# Minibinder substitutions against a phage integrase family protein

The binder covered a surface of helices and adjoining loops on a phage integrase family protein from *Labedaea rhizosphaerae*. This surface mixed hydrophobic side chains, including prolines, with charged ones.

Target sequence: MWRCRALIAKHPCHGKSVKAPKAAQKRIVPWPEEQVWAVQKALPERFRVLVDLAAGLGLRQGECLGLAVEDVDFPHNVVHVRRQVKTVRHKHVFALPKYDKTRDVPLSEPVKLALAEHIHRFPPKAITLPWDVPDGQPRTVELLVTSVRRLEVAANELQPELLEEGSQGV

Starting binder, 76 residues: NDDDYEWRGKVLSWRKDDDDSPPRPFMYEVRQADNGDPAFDTEDDAVAAARDLIRRILREHPNVEGIEFYFRRRRR

The two are predicted to dock like this:
């Protein structure tokens, strides 16, 4: 288990009981540890953080794929769930989370460290998708998990209509 | 069996590029100065190396808003 010492911080470590969001929290039911291990090992390394986000923070898949580096508030130990990625008419779009509600989720220490390590190994990439509908306003954010989408976006810059017509989402 | 354990350390810092940008995280693995080995024989050695790393980060990046040091013991 990692132990935290804050040496210089606006928001020093106060043990594991200090959390940034003040709203009432839902009870999180963790996955069995051995199941988390097996799922993570089966994934390529650049995708393993998805399990930490889903199992540790309770994010839906589209919310994990829509998470940008700017949404992770490392100083305040909060993740801002501001968007998801979904498929509309066979094209990927950004949209508000399900039920059109953004939310803040406490960033646990294990997930905080996993995210920081992921960003170190796989720097975020700027990804542009339309908002809400395939013809929507383009929106660009620096996504944390983009390997399949980076390939699709790179191909779209060469032949965007062809890739968008044939692509499936993550 | 005490010789079967090692200490590891990580430093997480965050910095703003400007007042309007969210801070960006930077992760550092704490390493021995002479050989770059991330494994330490004692907690005190890991802490001392982390303090030196943190001083260098603060000198090189005056825009740091916070630094956290994390350490653990694990079997070799």
């Amino acid at each position: 288990m990692w132990r935290c010492r804050a040496l210089i911080a606006k928001h020093p470590c106060h043990g594991k009981s200090v959390k940034a969001p003040k709203a009432a929290q839902k009870r999180i039911v963790p996955w069995p540890e051995e199941q988390v291990w097996a799922v993570q090992k089966a994934l390529p390394e650049r995708f393993r953080v998805l399990v930490d986000l889903a199992a540790g923070l309770g994010l839906r898949q589209g919310e994990c794929l829509g998470l940008a580096v700017e949404d992770v508030d490392f100083p305040h130990n909060v993740v801002h769930v501001r968007r998801q990625v979904k498929t509309v008419r066979h094209k990927h779009v950004f949209a508000l989370p399900k039920y059109d509600k953004t939310r803040d989720v406490p960033l646990s220490e294990p997930v905080k460290l996993a995210l920081a390590e992921h960003i170190h190994r796989f720097p975020p990439k700027a990804i542009t998708l339309p908002w809400d509908v395939p013809d929507g306003q383009p929106r660009t954010v620096e996504l944390l998990v983009t390997s399949v989408r980076r390939l699709e976006v790179a191909a779209n810059e060469l032949q965007p209509e062809l890739l968008e017509e044939g692509s499936q989402g993550v | 069996n005490d010789d079967d354990y090692e200490w590891r350390g990580k430093v997480l810092s965050w910095r703003k590029d400007d007042d309007d940008s969210p801070p960006r995280p930077f992760m550092y693995e704490v390493r021995q100065a002479d050989n770059g080995d991330p494994a330490f024989d004692t907690e005190d050695d890991a802490v001392a190396a982390a303090r030196d790393l943190i001083r260098r980060i603060l000198r090189e990046h005056p825009n740091v808003e916070g630094i956290e040091f994390y350490f653990r013991r694990r079997r070799r």

All structures and effects on binding described here were computed, and none was checked by experiment. Each design was compared with the parent sequence, meaning the best design up to that point. Substitutions always refer to the binder. The starting binder could not be placed reliably on the target.

## Leu58Ile + Glu68Asp + Tyr70Leu + Phe71Tyr

Together, these substitutions weakened the modelled interaction. Binder position 58 lay in the first helix and the others in the third strand, where an acid was shortened, one aromatic ring removed and another given a hydroxyl. Neither sequence had a dependable placement, so the loss could not be traced to any contact or single substitution.

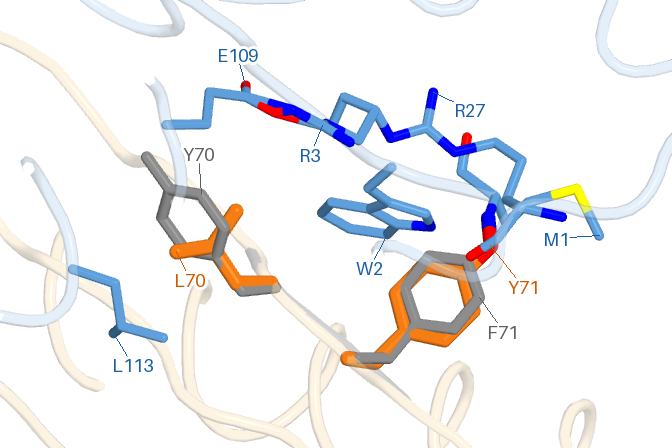
Tyr70Leu and Phe71Tyr are superposed near target Trp2, Arg3, Glu109 and Leu113, with old side chains in gray, new ones in orange and target residues in blue. The close-ups each come from a single predicted structure, whose polar contacts are dashed; the text goes by what most predictions agree on, which may be fewer bonds.

## Glu65Arg

Glu65Arg was predicted to destabilize the complex. It reversed a charge in the third strand, but the binder's position remained uncertain and no contact explained the result.

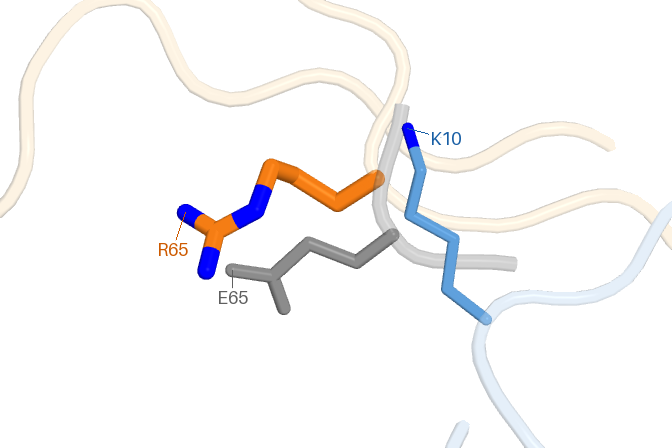
Glu65Arg is shown with target Lys10.

## Ile67Leu

With Ile67Leu, the modelled interaction stayed about the same. The third strand kept a hydrophobic side chain of equal size but different branching, and the binder still had no well-defined site.

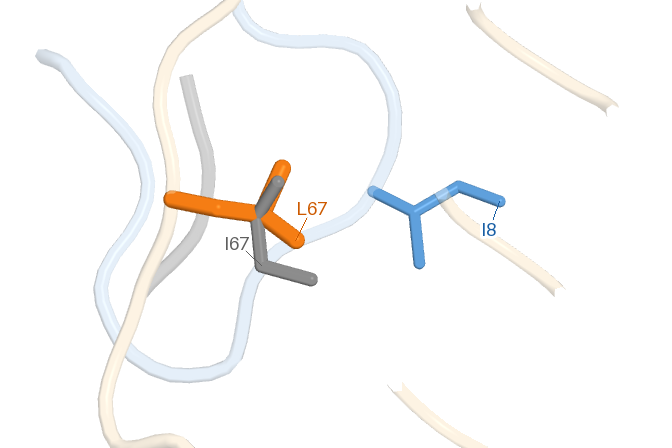
Ile67Leu is shown with target Ile8.

## Glu65Leu

Glu65Leu made little difference to the predicted stability of the complex. Replacing this strand's acid with a hydrophobic group left the binding geometry unresolved.

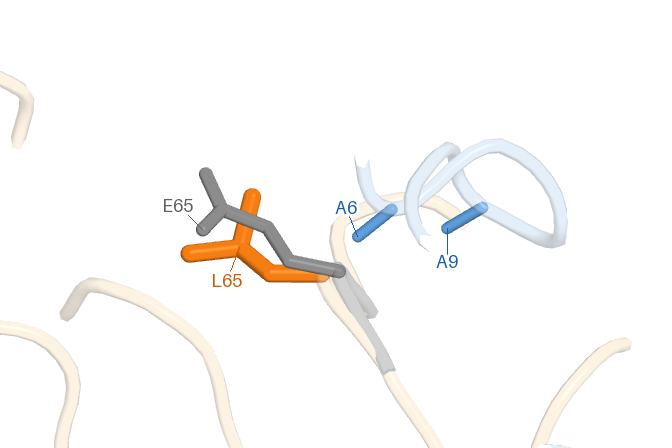
Glu65Leu is shown in superposition near target Ala6 and Ala9.

## Gly66Ala

The modelled interaction got weaker with Gly66Ala. Adding a methyl group restricts the backbone and takes up room, which may have mattered in the third strand, but there were no trustworthy contacts to support either explanation.

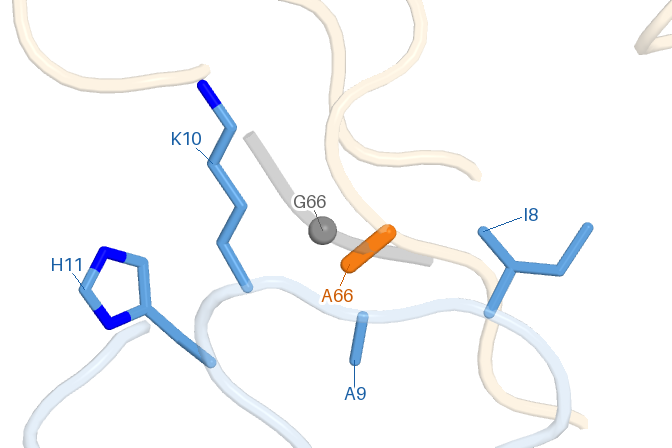
Gly66Ala is shown with target Ile8, Ala9, Lys10 and His11.

## Arg72Leu

Arg72Leu left the modelled interaction essentially unchanged. It removed a positive charge farther along the third strand without settling the binder on the target.

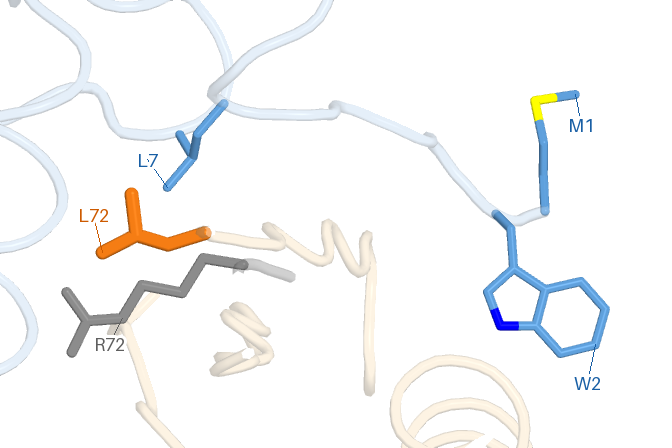
Arg72Leu is shown with target Met1, Trp2 and Leu7.

## Arg8Tyr

Arg8Tyr was predicted neither to stabilize nor to destabilize the complex appreciably. An aromatic ring replaced a charged group in the first strand, and the placement remained ambiguous.

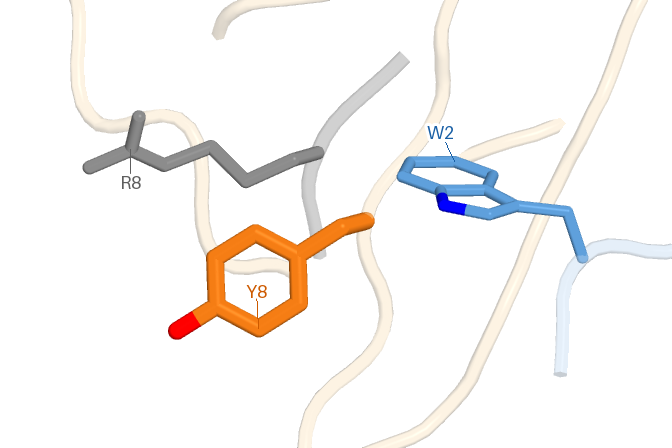
Arg8Tyr is shown with target Trp2.

## Glu65Met

Glu65Met had no clear effect on the modelled interaction. Like leucine at this strand position, the flexible, nonpolar methionine yielded no reliable contacts. The starting binder remained the parent sequence.

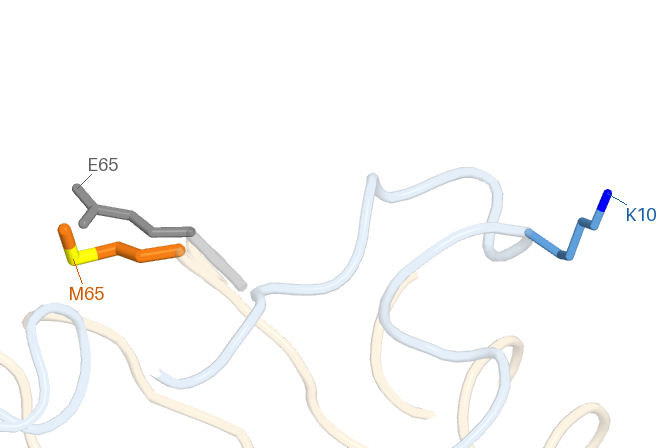
Glu65Met is shown with target Lys10.

## Arg24Tyr

Arg24Tyr made the modelled interaction much stronger. The binder now had a well-defined position, with the new tyrosine in its second strand resting against target Val69, Ile119 and Pro124. These nonpolar side chains probably suited a broad aromatic ring better than arginine, whose charge is costly to bury. This design became the parent sequence.

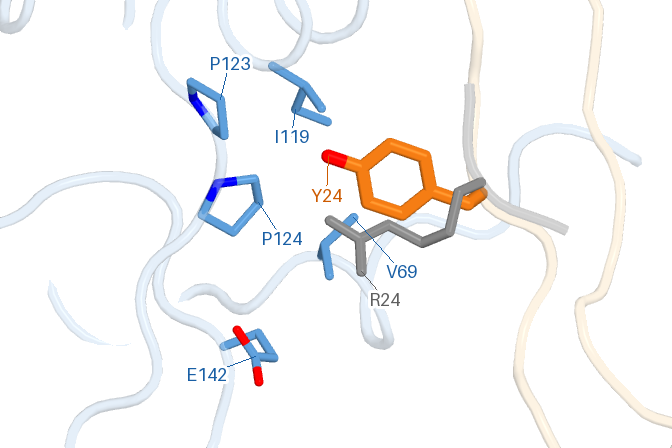
Arg24Tyr is shown with target Val69, Ile119, Pro123, Pro124 and Glu142.

## Trp14Tyr + Lys16Arg + Glu65Val + Glu68Ser

This combination was predicted to stabilize the complex further. In the first strand, binder Tyr14 kept the tryptophan's contacts with target Phe74 and Pro75, and also lay against and hydrogen-bonded to target Lys112. In the third strand, binder Glu68 had touched target Cys4 and formed a salt bridge with Lys112, whereas Ser68 made only a hydrogen bond to that lysine. Binder Val65 grazed target Pro75, where the glutamate had made no lasting contact. Neither lysine nor arginine at loop position 16 engaged the target steadily.

Elsewhere, binder Tyr70 gained a hydrogen bond to target Glu109. Binder Leu12 lost contact with target Phe74 and Lys112, and binder Met27 with target Leu113. The new hydrogen bonds may have outweighed these losses, although no single substitution could be credited. All four were carried forward.

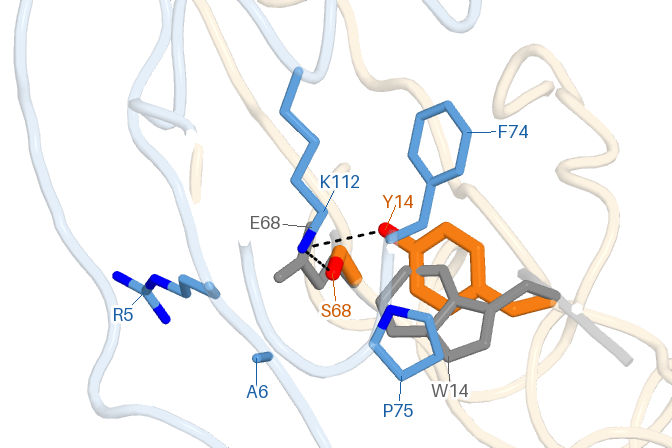
Trp14Tyr and Glu68Ser are superposed near target Arg5, Ala6, Phe74, Pro75 and Lys112.

## Tyr70Phe

Tyr70Phe sharply weakened the modelled interaction. In the parent sequence, this third-strand tyrosine lay against target Trp2, Arg3, Cys4, Glu109 and Leu113 and hydrogen-bonded to Glu109. With phenylalanine, the binder could no longer be placed reliably. Only the hydroxyl had been removed, which suggested that its bond to the carboxylate helped hold the binder in position.

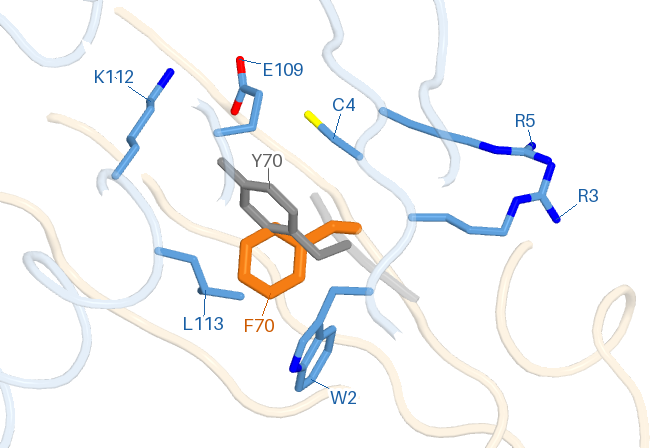
Tyr70Phe is shown in superposition with target Trp2, Arg3, Cys4, Glu109 and Leu113.

## Arg16Lys + Tyr24Glu + Glu43Arg + Val65Leu

These substitutions were predicted to destabilize the complex severely, and the binder's placement became uncertain. Tyr24Glu put an acid where the ring had met target Val69, Ile119 and Pro124. Glu43Arg, in the first helix, replaced the salt-bridge partner of target Arg5 with a like charge. Either could plausibly have done the damage, but their effects were not separated. Binder Arg16 and Val65 had had little or no contact to lose.

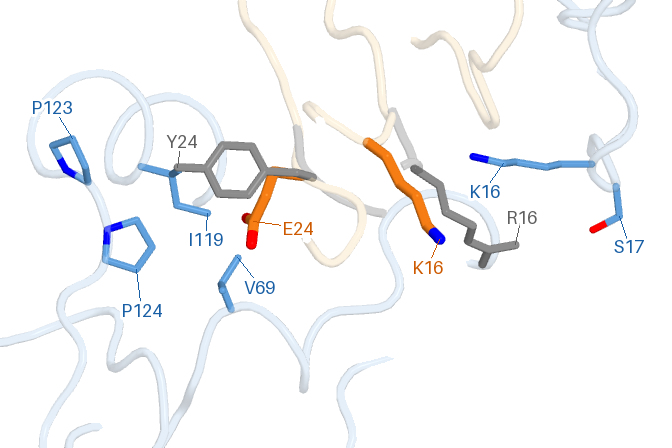
Tyr24Glu and Arg16Lys are superposed near target Lys16, Ser17, Val69, Ile119, Pro123 and Pro124.

## Tyr14Phe + Val65Ile + Arg72Tyr + Arg73Lys

The modelled interaction became far weaker with this set, which left no dependable binding geometry. Phenylalanine at binder position 14 kept a ring of the kind that had met target Phe74 and Pro75, but could not hydrogen-bond to Lys112. In the parent's third strand, Arg72 had rested on target Trp2, Val65 had only brushed target Pro75, and Arg73 had no persistent partner. The missing hydroxyl was a plausible cause, though the other substitutions may have contributed.

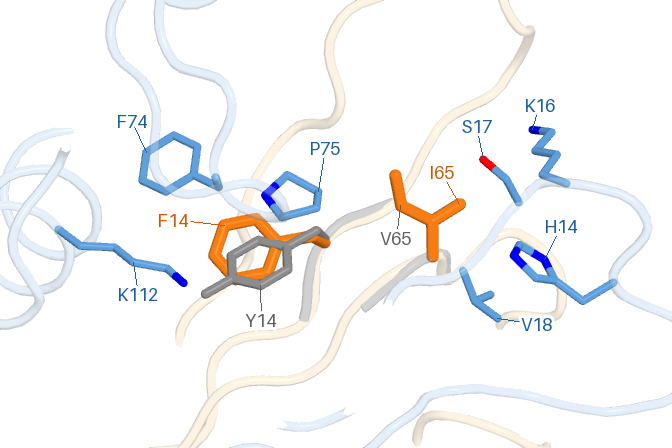
Tyr14Phe and Val65Ile are superposed near target His14, Lys16, Ser17, Val18, Phe74, Pro75 and Lys112.

## Ile67His

Ile67His was predicted to stabilize the complex greatly. The third-strand isoleucine had made marginal contact with target Ala9, and the more polar histidine made no steady contact at all. Binder Phe69 also lost its contact with target Arg5, as did binder Tyr70 with target Arg3. The contacts did not explain the gain. This design became the parent sequence.

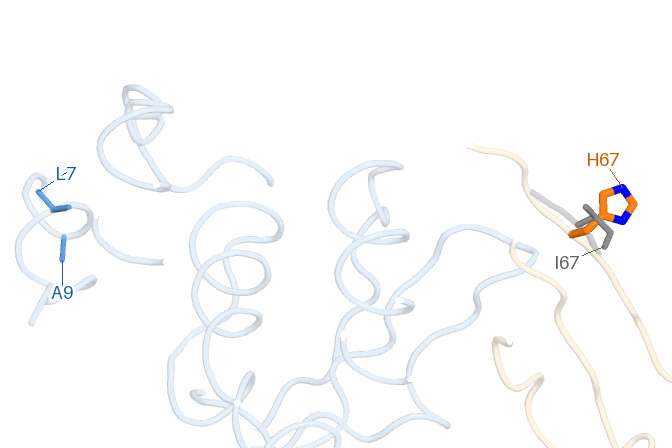
Ile67His is shown with target Leu7 and Ala9.

## Pro23Leu

Pro23Leu weakened the modelled interaction. Both residues at this loop position touched target Pro75, but their neighbours' contacts shifted. Binder Pro22 gained contact with target Val69, and binder Pro25 with target Ala116. Binder Tyr24 acquired a hydrogen bond to target Glu142 but lost contact with Ile119. Proline's rigid backbone may have helped seat the tyrosine in its hydrophobic patch. The parent sequence was kept.

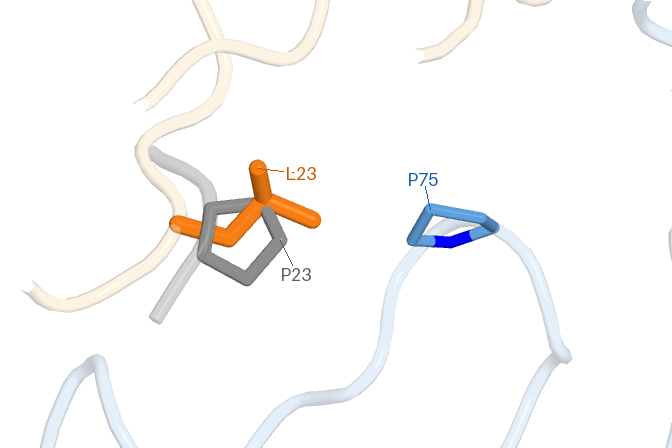
Pro23Leu is shown in superposition with target Pro75.

## What the target favored in a binder

The best design carried Trp14Tyr + Lys16Arg + Arg24Tyr + Glu65Val + Ile67His + Glu68Ser. Its modelled interaction was much stronger than the starting binder's, and its interface was predicted with confidence.

Final sequence: NDDDYEWRGKVLSYRRDDDDSPPYPFMYEVRQADNGDPAFDTEDDAVAAARDLIRRILREHPNVVGHSFYFRRRRR

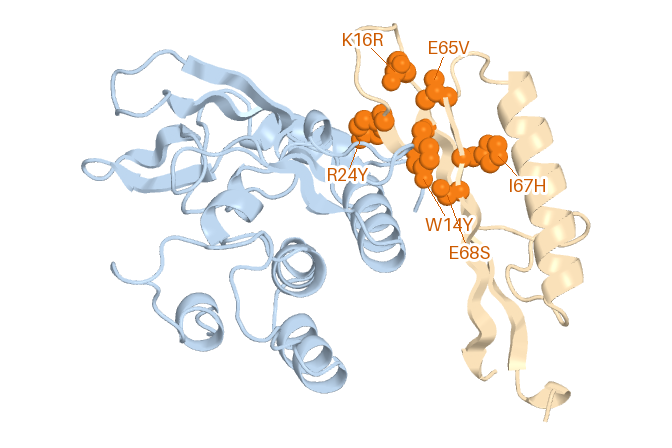
The whole final complex is shown with the target in pale blue, the binder in pale orange and side chains that differ from the start as orange spheres.

The predictions favored an aromatic ring at binder position 24, against target Val69, Ile119 and Pro124. Beside it, binder Pro22 met target Glu70, Pro23 met Pro75, and Pro25 met Phe74 and Ile119. Binder Leu12 added nonpolar contact with target Ala116, as did Met27 with Glu117 and His120.

Charged target residues were matched with polar partners. Binder Tyr70 hydrogen-bonded to target Glu109 while lying against Leu113, and binder Lys10 formed a salt bridge with target Glu117. Target Lys112 bonded to the hydroxyls of binder Ser68 and Tyr14, whose ring also covered target Phe74 and Pro75. The evidence for positions 14 and 68 came only from combined substitutions. Histidine was favored over isoleucine at binder position 67, for reasons that remained unclear.

The predictions argued against removing the hydroxyl of binder Tyr70, placing a charge at position 24 or replacing Pro23 with leucine, and more tentatively against removing the hydroxyl of Tyr14.